The surface that this nanobody covered on its target, a DUF1320 domain-containing protein from Flavobacteriaceae, was mostly helical, with two tryptophans set among many acidic side chains and a few loop residues. All structures and effects below came from a computational model, and nothing was measured in the lab.

Target sequence: MAINFQFITKDDLETRVFEQFIDESEQEDIEATEAIEKQAIALVKSKLRKRFDVGIIFSDAPYEGRDLIIWAITGIVTYRLVRRNAARKVPSDFVKEYDEVKEWLNAVRDGKENPELPLPEEVEQKLVNWGNSTNQDLYNY

Starting nanobody: QVQLQESGGGLVQAGGSLRLSCAASGSTSGIGSMGWYRQAPGKQREFVAISGTILIQYAGSVKGRFTISRDNAKNTVYLQMNSLEPEDTAVYYCNVFKRSTFYWGQGTQVTVSA

Structure prediction before any mutation:
């Protein structure tokens, strides 16, 4: 049976260095691998839900920052896959990538980075009703 | 703090190539991700490419045509842009993430003529 990811694709995970770890992880438990993505999605939702519409973020809808969310999800998923199936300690580069992604998500949560991600409908409506440029700028800070 | 200097922009005909560079200087230890964004007139800044420690990601519109790479000894990130289209015309900004802080370059203009 092929792995059925909810958000990312197998191509999103593949790098020359990483393919070996992906193949090893898939041999043992498809359902556990799919659960790791679900957990990664839940973590990202928990970081972003106060500022952004996480329902649209994890939909099939196009938006400018979607590939950054893919980068964040793949960073979490690759770390957890390697950790779950590694015979030895997780290589430090995977740990560093995971830490970088978490720090990035925290910075986005805290308004230190403002990627182009879908805003909640309520926020969009208020910005339109009160004026266009200045109210949208205030929300980003 | 980190200072970023971009270079390599210019005017090129459609189908052509350019290579952008961004050198980081100052307090460069602990640099995490390095990336590229672009902004066309009248549009919002959009993501182009990012290189973390292991993983690279591209915007869908540039995947297969653009390649990000890094020279960590020089603290420099590159963007090789091939098969350029008029829609790629924009100011390209280098971005570096270090210890929860984002640093941005001044931008370099890329203009692709038909």
């Amino acid at each position: 049976m092929a792995i059925n990811f909810q958000f990312i694709t197998k191509d999103d995970l593949e790098t020359r260095v990483f393919e070996q770890f992906i193949d090893e992880s898939e041999q043992e438990d498809i359902e556990a691998t799919e659960a790791i993505e679900k957990q990664a999605i839940a973590l990202v939702k928990s970081k972003l839900r106060k500022r952004f519409d996480v329902g649209i973020i994890f939909s099939d809808a196009p938006y400018e920052g979607r590939d950054l969310i893919i980068w964040a999800i793949t960073g979490i998923v690759t770390y957890r896959l390697v950790r779950r199936n590694a015979a030895r300690k997780v290589p430090s580069d995977f740990v560093k990538e995971y830490d970088e992604v978490k720090e990035w998500l925290n910075a986005v949560r805290d308004g230190k980075e403002n990627p182009e991600l879908p805003l909640p409908e309520e926020v969009e409506q208020k910005l339109v009703n009160w004026g266009n440029s200045t109210n949208q700028d205030l929300y980003n800070y | 703090q980190v200072q970023l200097q971009e270079s390599g922009g210019g005017l090129v005909q459609a189908g052509g190539s350019l290579r952008l560079s961004c050198a980081a200087s100052g307090s460069t230890s602990g640099i995490g991700s390095m990336g590229w964004y672009r902004q066309a007139p009248g549009k919002q800044r959009e993501f182009v490419a990012i290189s973390g420690t292991i993983l690279i990601q591209y915007a869908g519109s540039v995947k297969g045509r653009f390649t990000i790479s890094r020279d960590n000894a020089k603290n420099t990130v590159y963007l090789q842009m091939n098969s350029l289209e008029p829609e790629d015309t924009a100011v390209y900004y280098c971005n570096v993430f270090k210890r929860s802080t984002f640093y941005w370059g001044q931008g370099t203009q890329v203009t692709v003529s038909a």

Residues are numbered sequentially along each chain, not by an antibody scheme. Each step mutated the working design, meaning the best nanobody up to that point.

Step 1 made Y58S in CDR2, where the tyrosine only grazed the target's Asp67. The mutant came out ahead in the prediction and became the working design. Ser58 stayed just as peripheral, while the binder's Ser33 gained a contact with target Trp71. Any benefit was probably indirect, since the contacts at position 58 did not explain it.

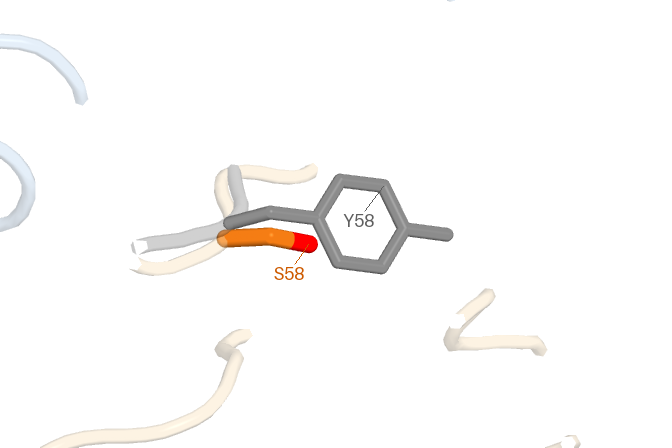
Y58S, with the old side chain gray and the new one orange; target residues, blue in the close-ups, are too distant to appear here. These views use one predicted model apiece and draw its polar contacts as dashes; the text follows the consensus of the predictions, so the two can differ.

In step 2, F97L replaced a CDR3 phenylalanine lying against the target's Glu103, Trp104 and Ala107. It was predicted to strengthen binding and was kept. Leucine held the same three partners, and hydrogen bonds appeared from binder Tyr37 to target Glu113 and from the backbone of binder Ser100 to Glu103, although binder Gln44 left target Glu116. The smaller side chain may have let its neighbours settle closer.

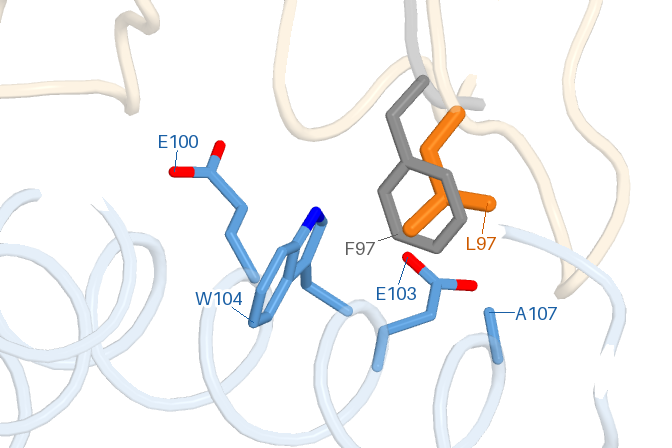
F97L beside target Glu100, Glu103, Trp104 and Ala107.

Step 3 tried T53I+I56E in CDR2. Thr53 rested on the target's Asp93 and Lys96, hydrogen-bonded through backbone to Glu97 and Glu100, and made a further hydrogen bond to Glu100; Ile56 hardly reached Trp71. The pair ranked far worse. Ile53 lost both bonds to Glu100, Glu56 remained marginal, and binder Leu55 and Ser100 each lost a backbone hydrogen bond. Either removing the hydroxyl or adding negative charge near an acidic surface could have been responsible.

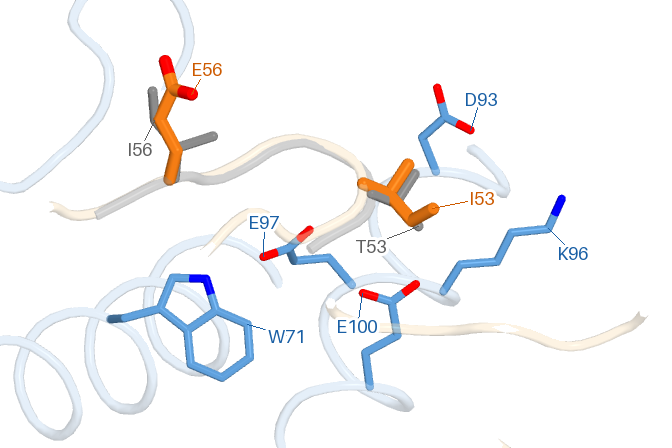
T53I+I56E with target Trp71, Asp93, Lys96, Glu97 and Glu100.

Step 4, G52A, added a methyl group to a CDR2 glycine in faint contact with the target's Trp71, Glu97 and Glu100. It scored far below the working design. Ala52 leaned on Trp71, which did not account for the drop. A nonpolar group may have been a poor fit so near two carboxylates.

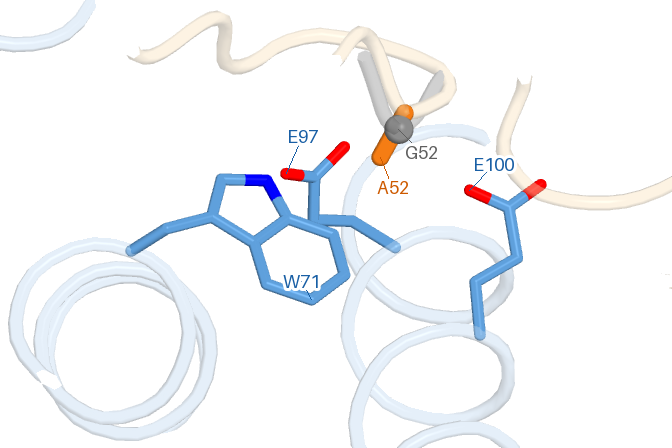
G52A among target Trp71, Glu97 and Glu100.

Step 5 combined T53I+Q57F, changing the threonine bonded to target Glu100 and a CDR2 glutamine that lay against target Asp67 and Trp71. By the model, this variant was much less likely to bind. It could not be placed reliably on the target, so there were no new contacts to interpret.

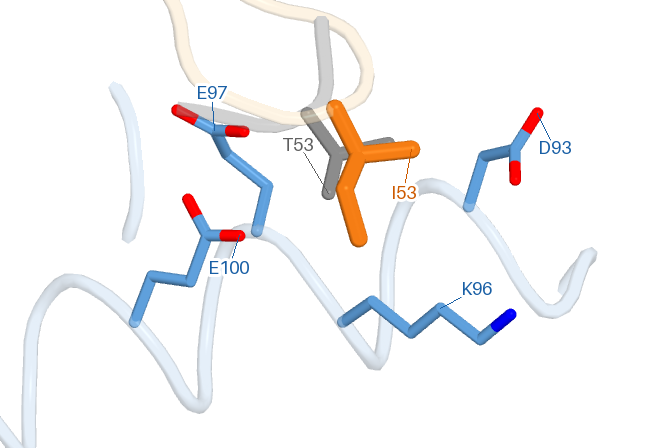
The T53I site with target Asp93, Lys96, Glu97 and Glu100.

G52V+Q57D, in step 6, altered the glycine and the glutamine that both bordered target Trp71. The variant fell far behind in the prediction, with no dependable binding arrangement. Valine may have crowded the loop, or aspartate may have been repelled by target Asp67; the two effects could not be separated.

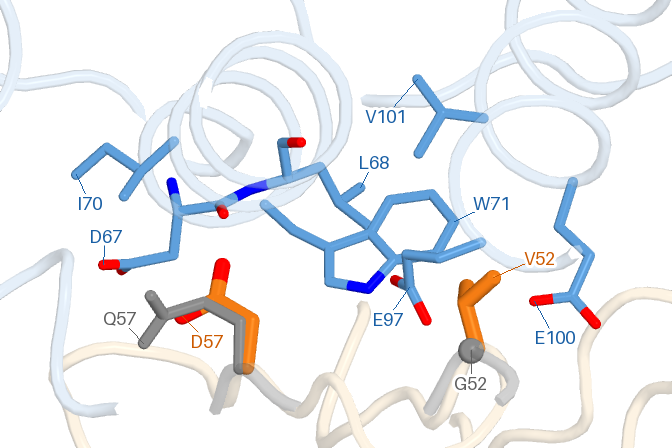
G52V+Q57D laid onto the earlier design's pose, with target Asp67, Leu68, Ile70, Trp71, Glu97, Glu100 and Val101.

Step 7 made F102R in CDR3, where the ring touched the target's Trp104, Ala107, Lys112 and Glu113. The mutation was predicted to weaken binding. Arg102 formed a salt bridge with Glu113 but gave up the ring's packing, suggesting that one charge pair was a poor trade for covering this patch.

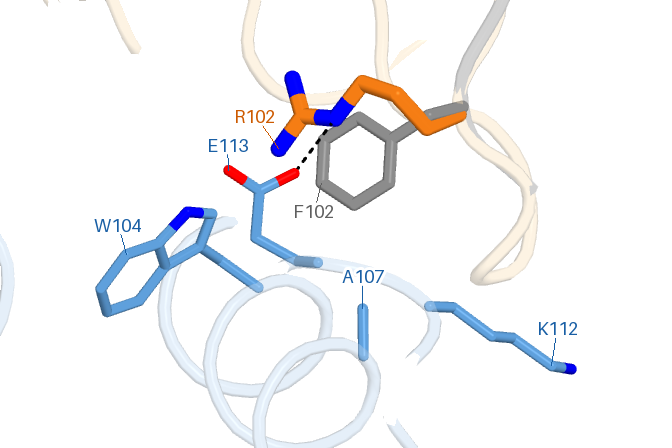
F102R facing target Trp104, Ala107, Lys112 and Glu113.

Step 8 tested Q57F alone, exchanging the glutamine on target Asp67 and Trp71 for an aromatic ring. It ranked far worse, and the model found no convincing placement. A rigid, bulky ring probably suited this site less than a flexible amide. This mutation by itself could have accounted for the result of step 5.

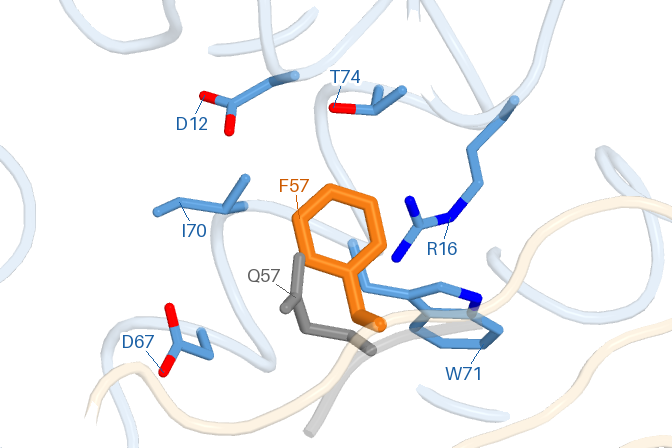
Q57F with target Asp12, Arg16, Asp67, Ile70, Trp71 and Thr74.

In step 9, T53V swapped the hydroxyl of the threonine bonded to target Glu100 for a methyl, leaving its shape nearly unchanged. The mutant scored below the working design. Val53 kept the contacts with target Asp93 and Lys96 and both backbone hydrogen bonds, losing only the side-chain bond to Glu100. That pointed to the hydroxyl itself as useful.

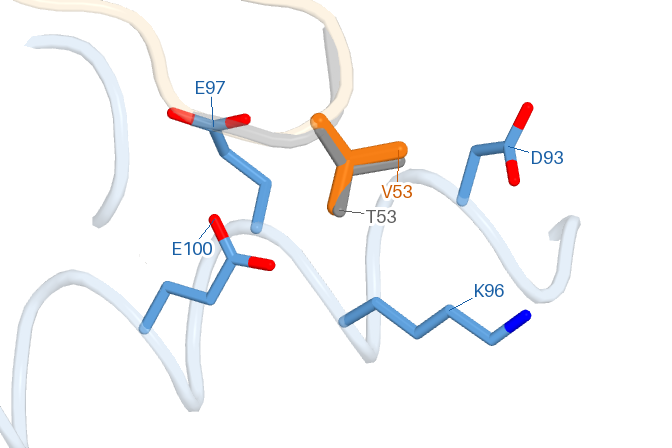
T53V next to target Asp93, Lys96, Glu97 and Glu100.

Step 10 applied G52S+Q57F to the glycine near target Trp71, Glu97 and Glu100 and the glutamine on Asp67 and Trp71. The pair came out behind in the prediction, though by less than Q57F alone. Ser52 hydrogen-bonded to Trp71 and Glu97, and Phe57 lay against target Asp12, Ile70, Trp71 and Thr74, while several other contacts rearranged. The serine's bonds plausibly offset part of the ring's cost.

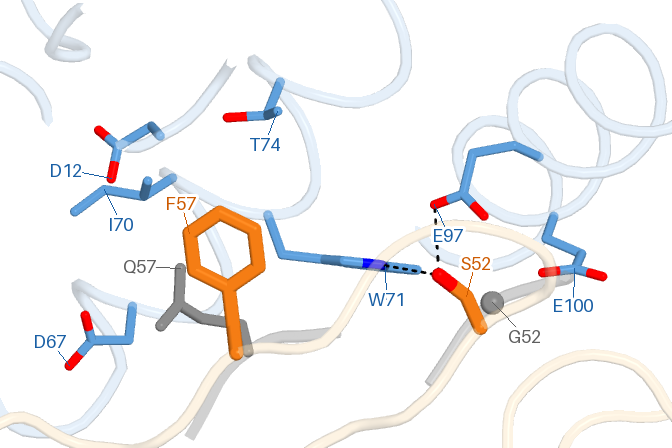
G52S+Q57F with target Asp12, Asp67, Ile70, Trp71, Thr74, Glu97 and Glu100.

Step 11, S51N, enlarged a CDR2 serine that just brushed target Trp71. Predicted binding weakened sharply. Asn51 had no consistent partner on the target, and in CDR3 Ser100 lost its bond to target Glu103 and Phe102 its contact with Lys112. The small serine may have mattered for the binder's own shape.

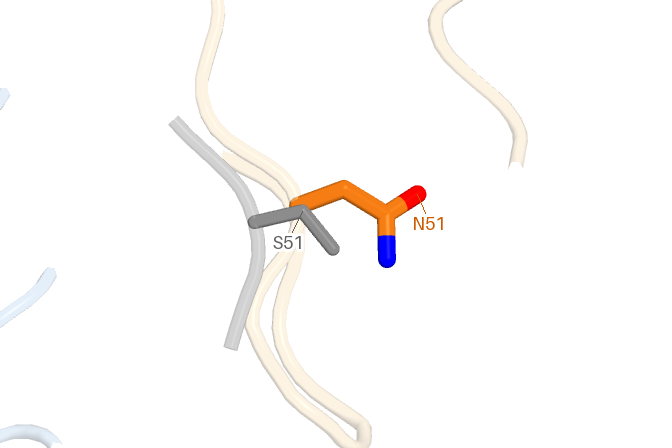
S51N, with no target residue near enough to be drawn.

Step 12 was S33P+Q57F, changing the CDR1 serine on target Trp71 along with the glutamine on Asp67 and Trp71. It scored far below the working design. Pro33 touched target Trp71 and Glu100, and Phe57 had the same partners as in step 10. Binder Lys63 lost a salt bridge to Asp67, and binder Leu55 a backbone bond to Trp71. Given step 8, the phenylalanine was the likelier cause.

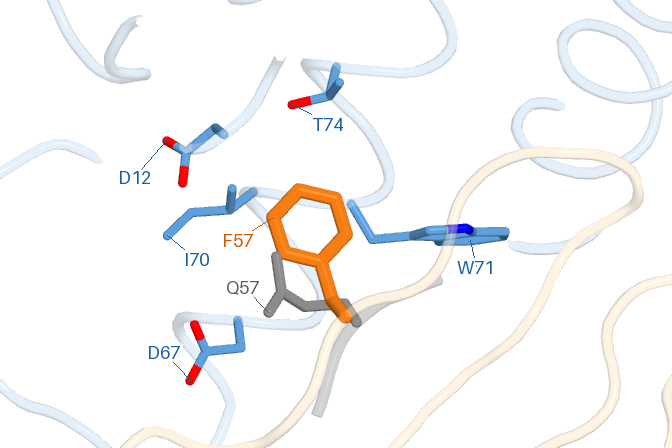
The Q57F site with target Asp12, Asp67, Ile70, Trp71 and Thr74.

Step 13 was S33P+G52S, changing the serine on target Trp71 along with the glycine near Trp71, Glu97 and Glu100. This variant ranked better, and both mutations were carried forward. Pro33 spanned Trp71 and Glu100, while Ser52 sat against Trp71 and hydrogen-bonded to it and to Glu97. Binder Leu55 traded two backbone hydrogen bonds for packing against Trp71, and binder Tyr37 lost its bond to target Glu113. Unlike alanine, serine could bond to the polar groups around position 52, which may have helped, but neither mutation was tested alone.

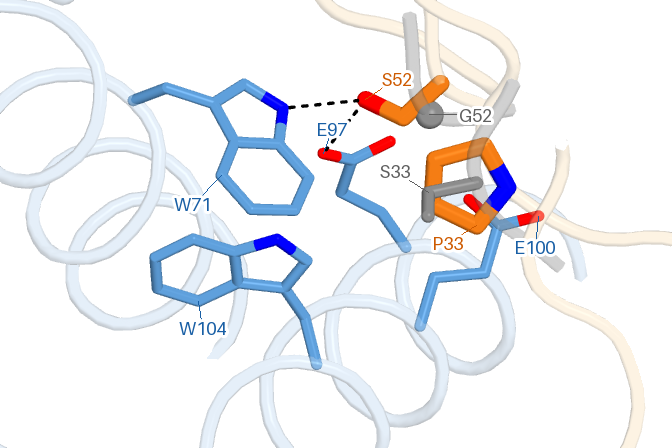
S33P+G52S with target Trp71, Glu97, Glu100 and Trp104.

In step 14, Q57Y+S100Y replaced the glutamine on target Asp67 and Trp71 and a CDR3 serine that now only skimmed target Glu103, Ala107 and Lys112. The model rated the variant less likely to bind. Tyr100 settled against Ala107 and Lys112, while Tyr57 left the glutamine's partners for target Asp12 and Ile70. The result fitted the earlier trouble with a ring at position 57, though S100Y may have contributed.

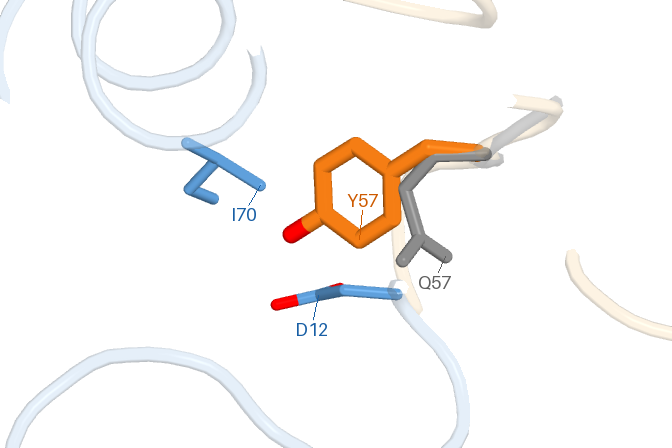
Q57Y near target Asp12 and Ile70, with the old binder laid onto the new pose.

Step 15 made L97Y, where the leucine rested on target Glu103 and Trp104. It ranked worse. Tyr97 hydrogen-bonded to Glu103 and to the backbone of target Glu100 and Trp104, but the nanobody shifted, separating its Pro33 from Glu100 and its Phe47 from target Leu68. Making room for the larger ring apparently cost more than the new bonds returned.

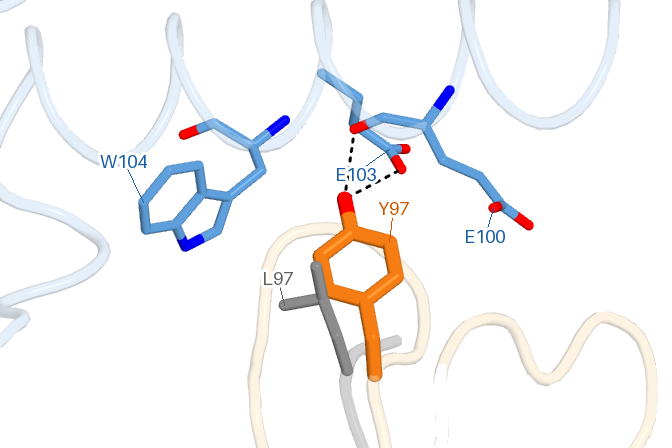
L97Y with target Glu100, Glu103 and Trp104, the old binder laid onto the new pose.

Step 16, F102D, put a short acid in place of the ring covering target Trp104, Ala107, Lys112 and Glu113. It came out far behind in the prediction, and its position on the target was uncertain. Lost packing and repulsion from Glu113 were both plausible reasons.

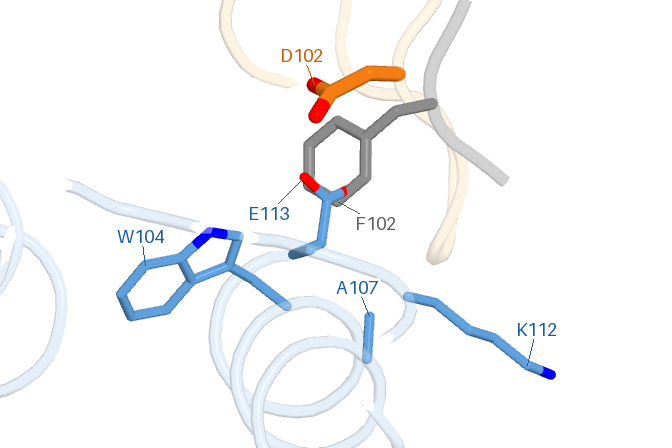
F102D with target Trp104, Ala107, Lys112 and Glu113.

The best design overall was that of step 13, carrying S33P+G52S+Y58S+F97L. It ranked far better than the starting nanobody, and its interface was predicted with confidence.

Final nanobody: QVQLQESGGGLVQAGGSLRLSCAASGSTSGIGPMGWYRQAPGKQREFVAISSTILIQSAGSVKGRFTISRDNAKNTVYLQMNSLEPEDTAVYYCNVLKRSTFYWGQGTQVTVSA

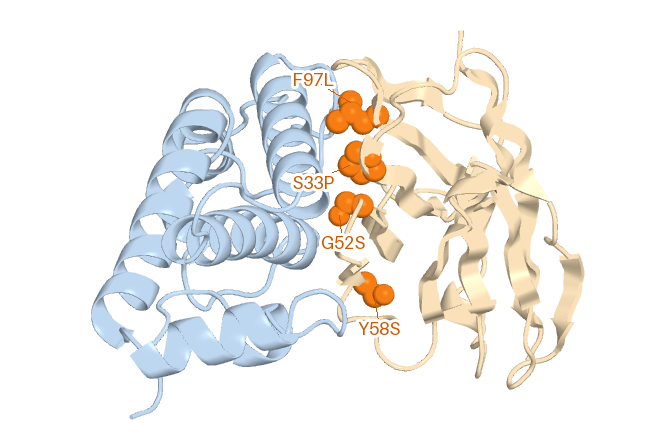
The final complex, with the target pale blue, the binder pale orange and the side chains that differ from the start as orange spheres.

The predictions favored a binder that covered both target tryptophans and offered hydrogen bonds to the nearby acids. Target Trp71 was surrounded by the binder's Pro33, Ile50, Ser52, Leu55 and Gln57. Small hydroxyl side chains at binder positions 52 and 53, together with the CDR2 backbone, engaged target Glu97 and Glu100, while framework Phe47, Gly60 and Lys63 held target Asp67. Over target Trp104, the model preferred leucine to either aromatic tried at binder position 97, and phenylalanine to either charge at 102. It also favored serine at 51 and 58, despite their slight contact with the target. The changes to avoid, by these predictions, were nonpolar side chains at 52 or 53, an aromatic ring at 57 and asparagine at 51. New polar contacts did not compensate when they came at the expense of existing packing.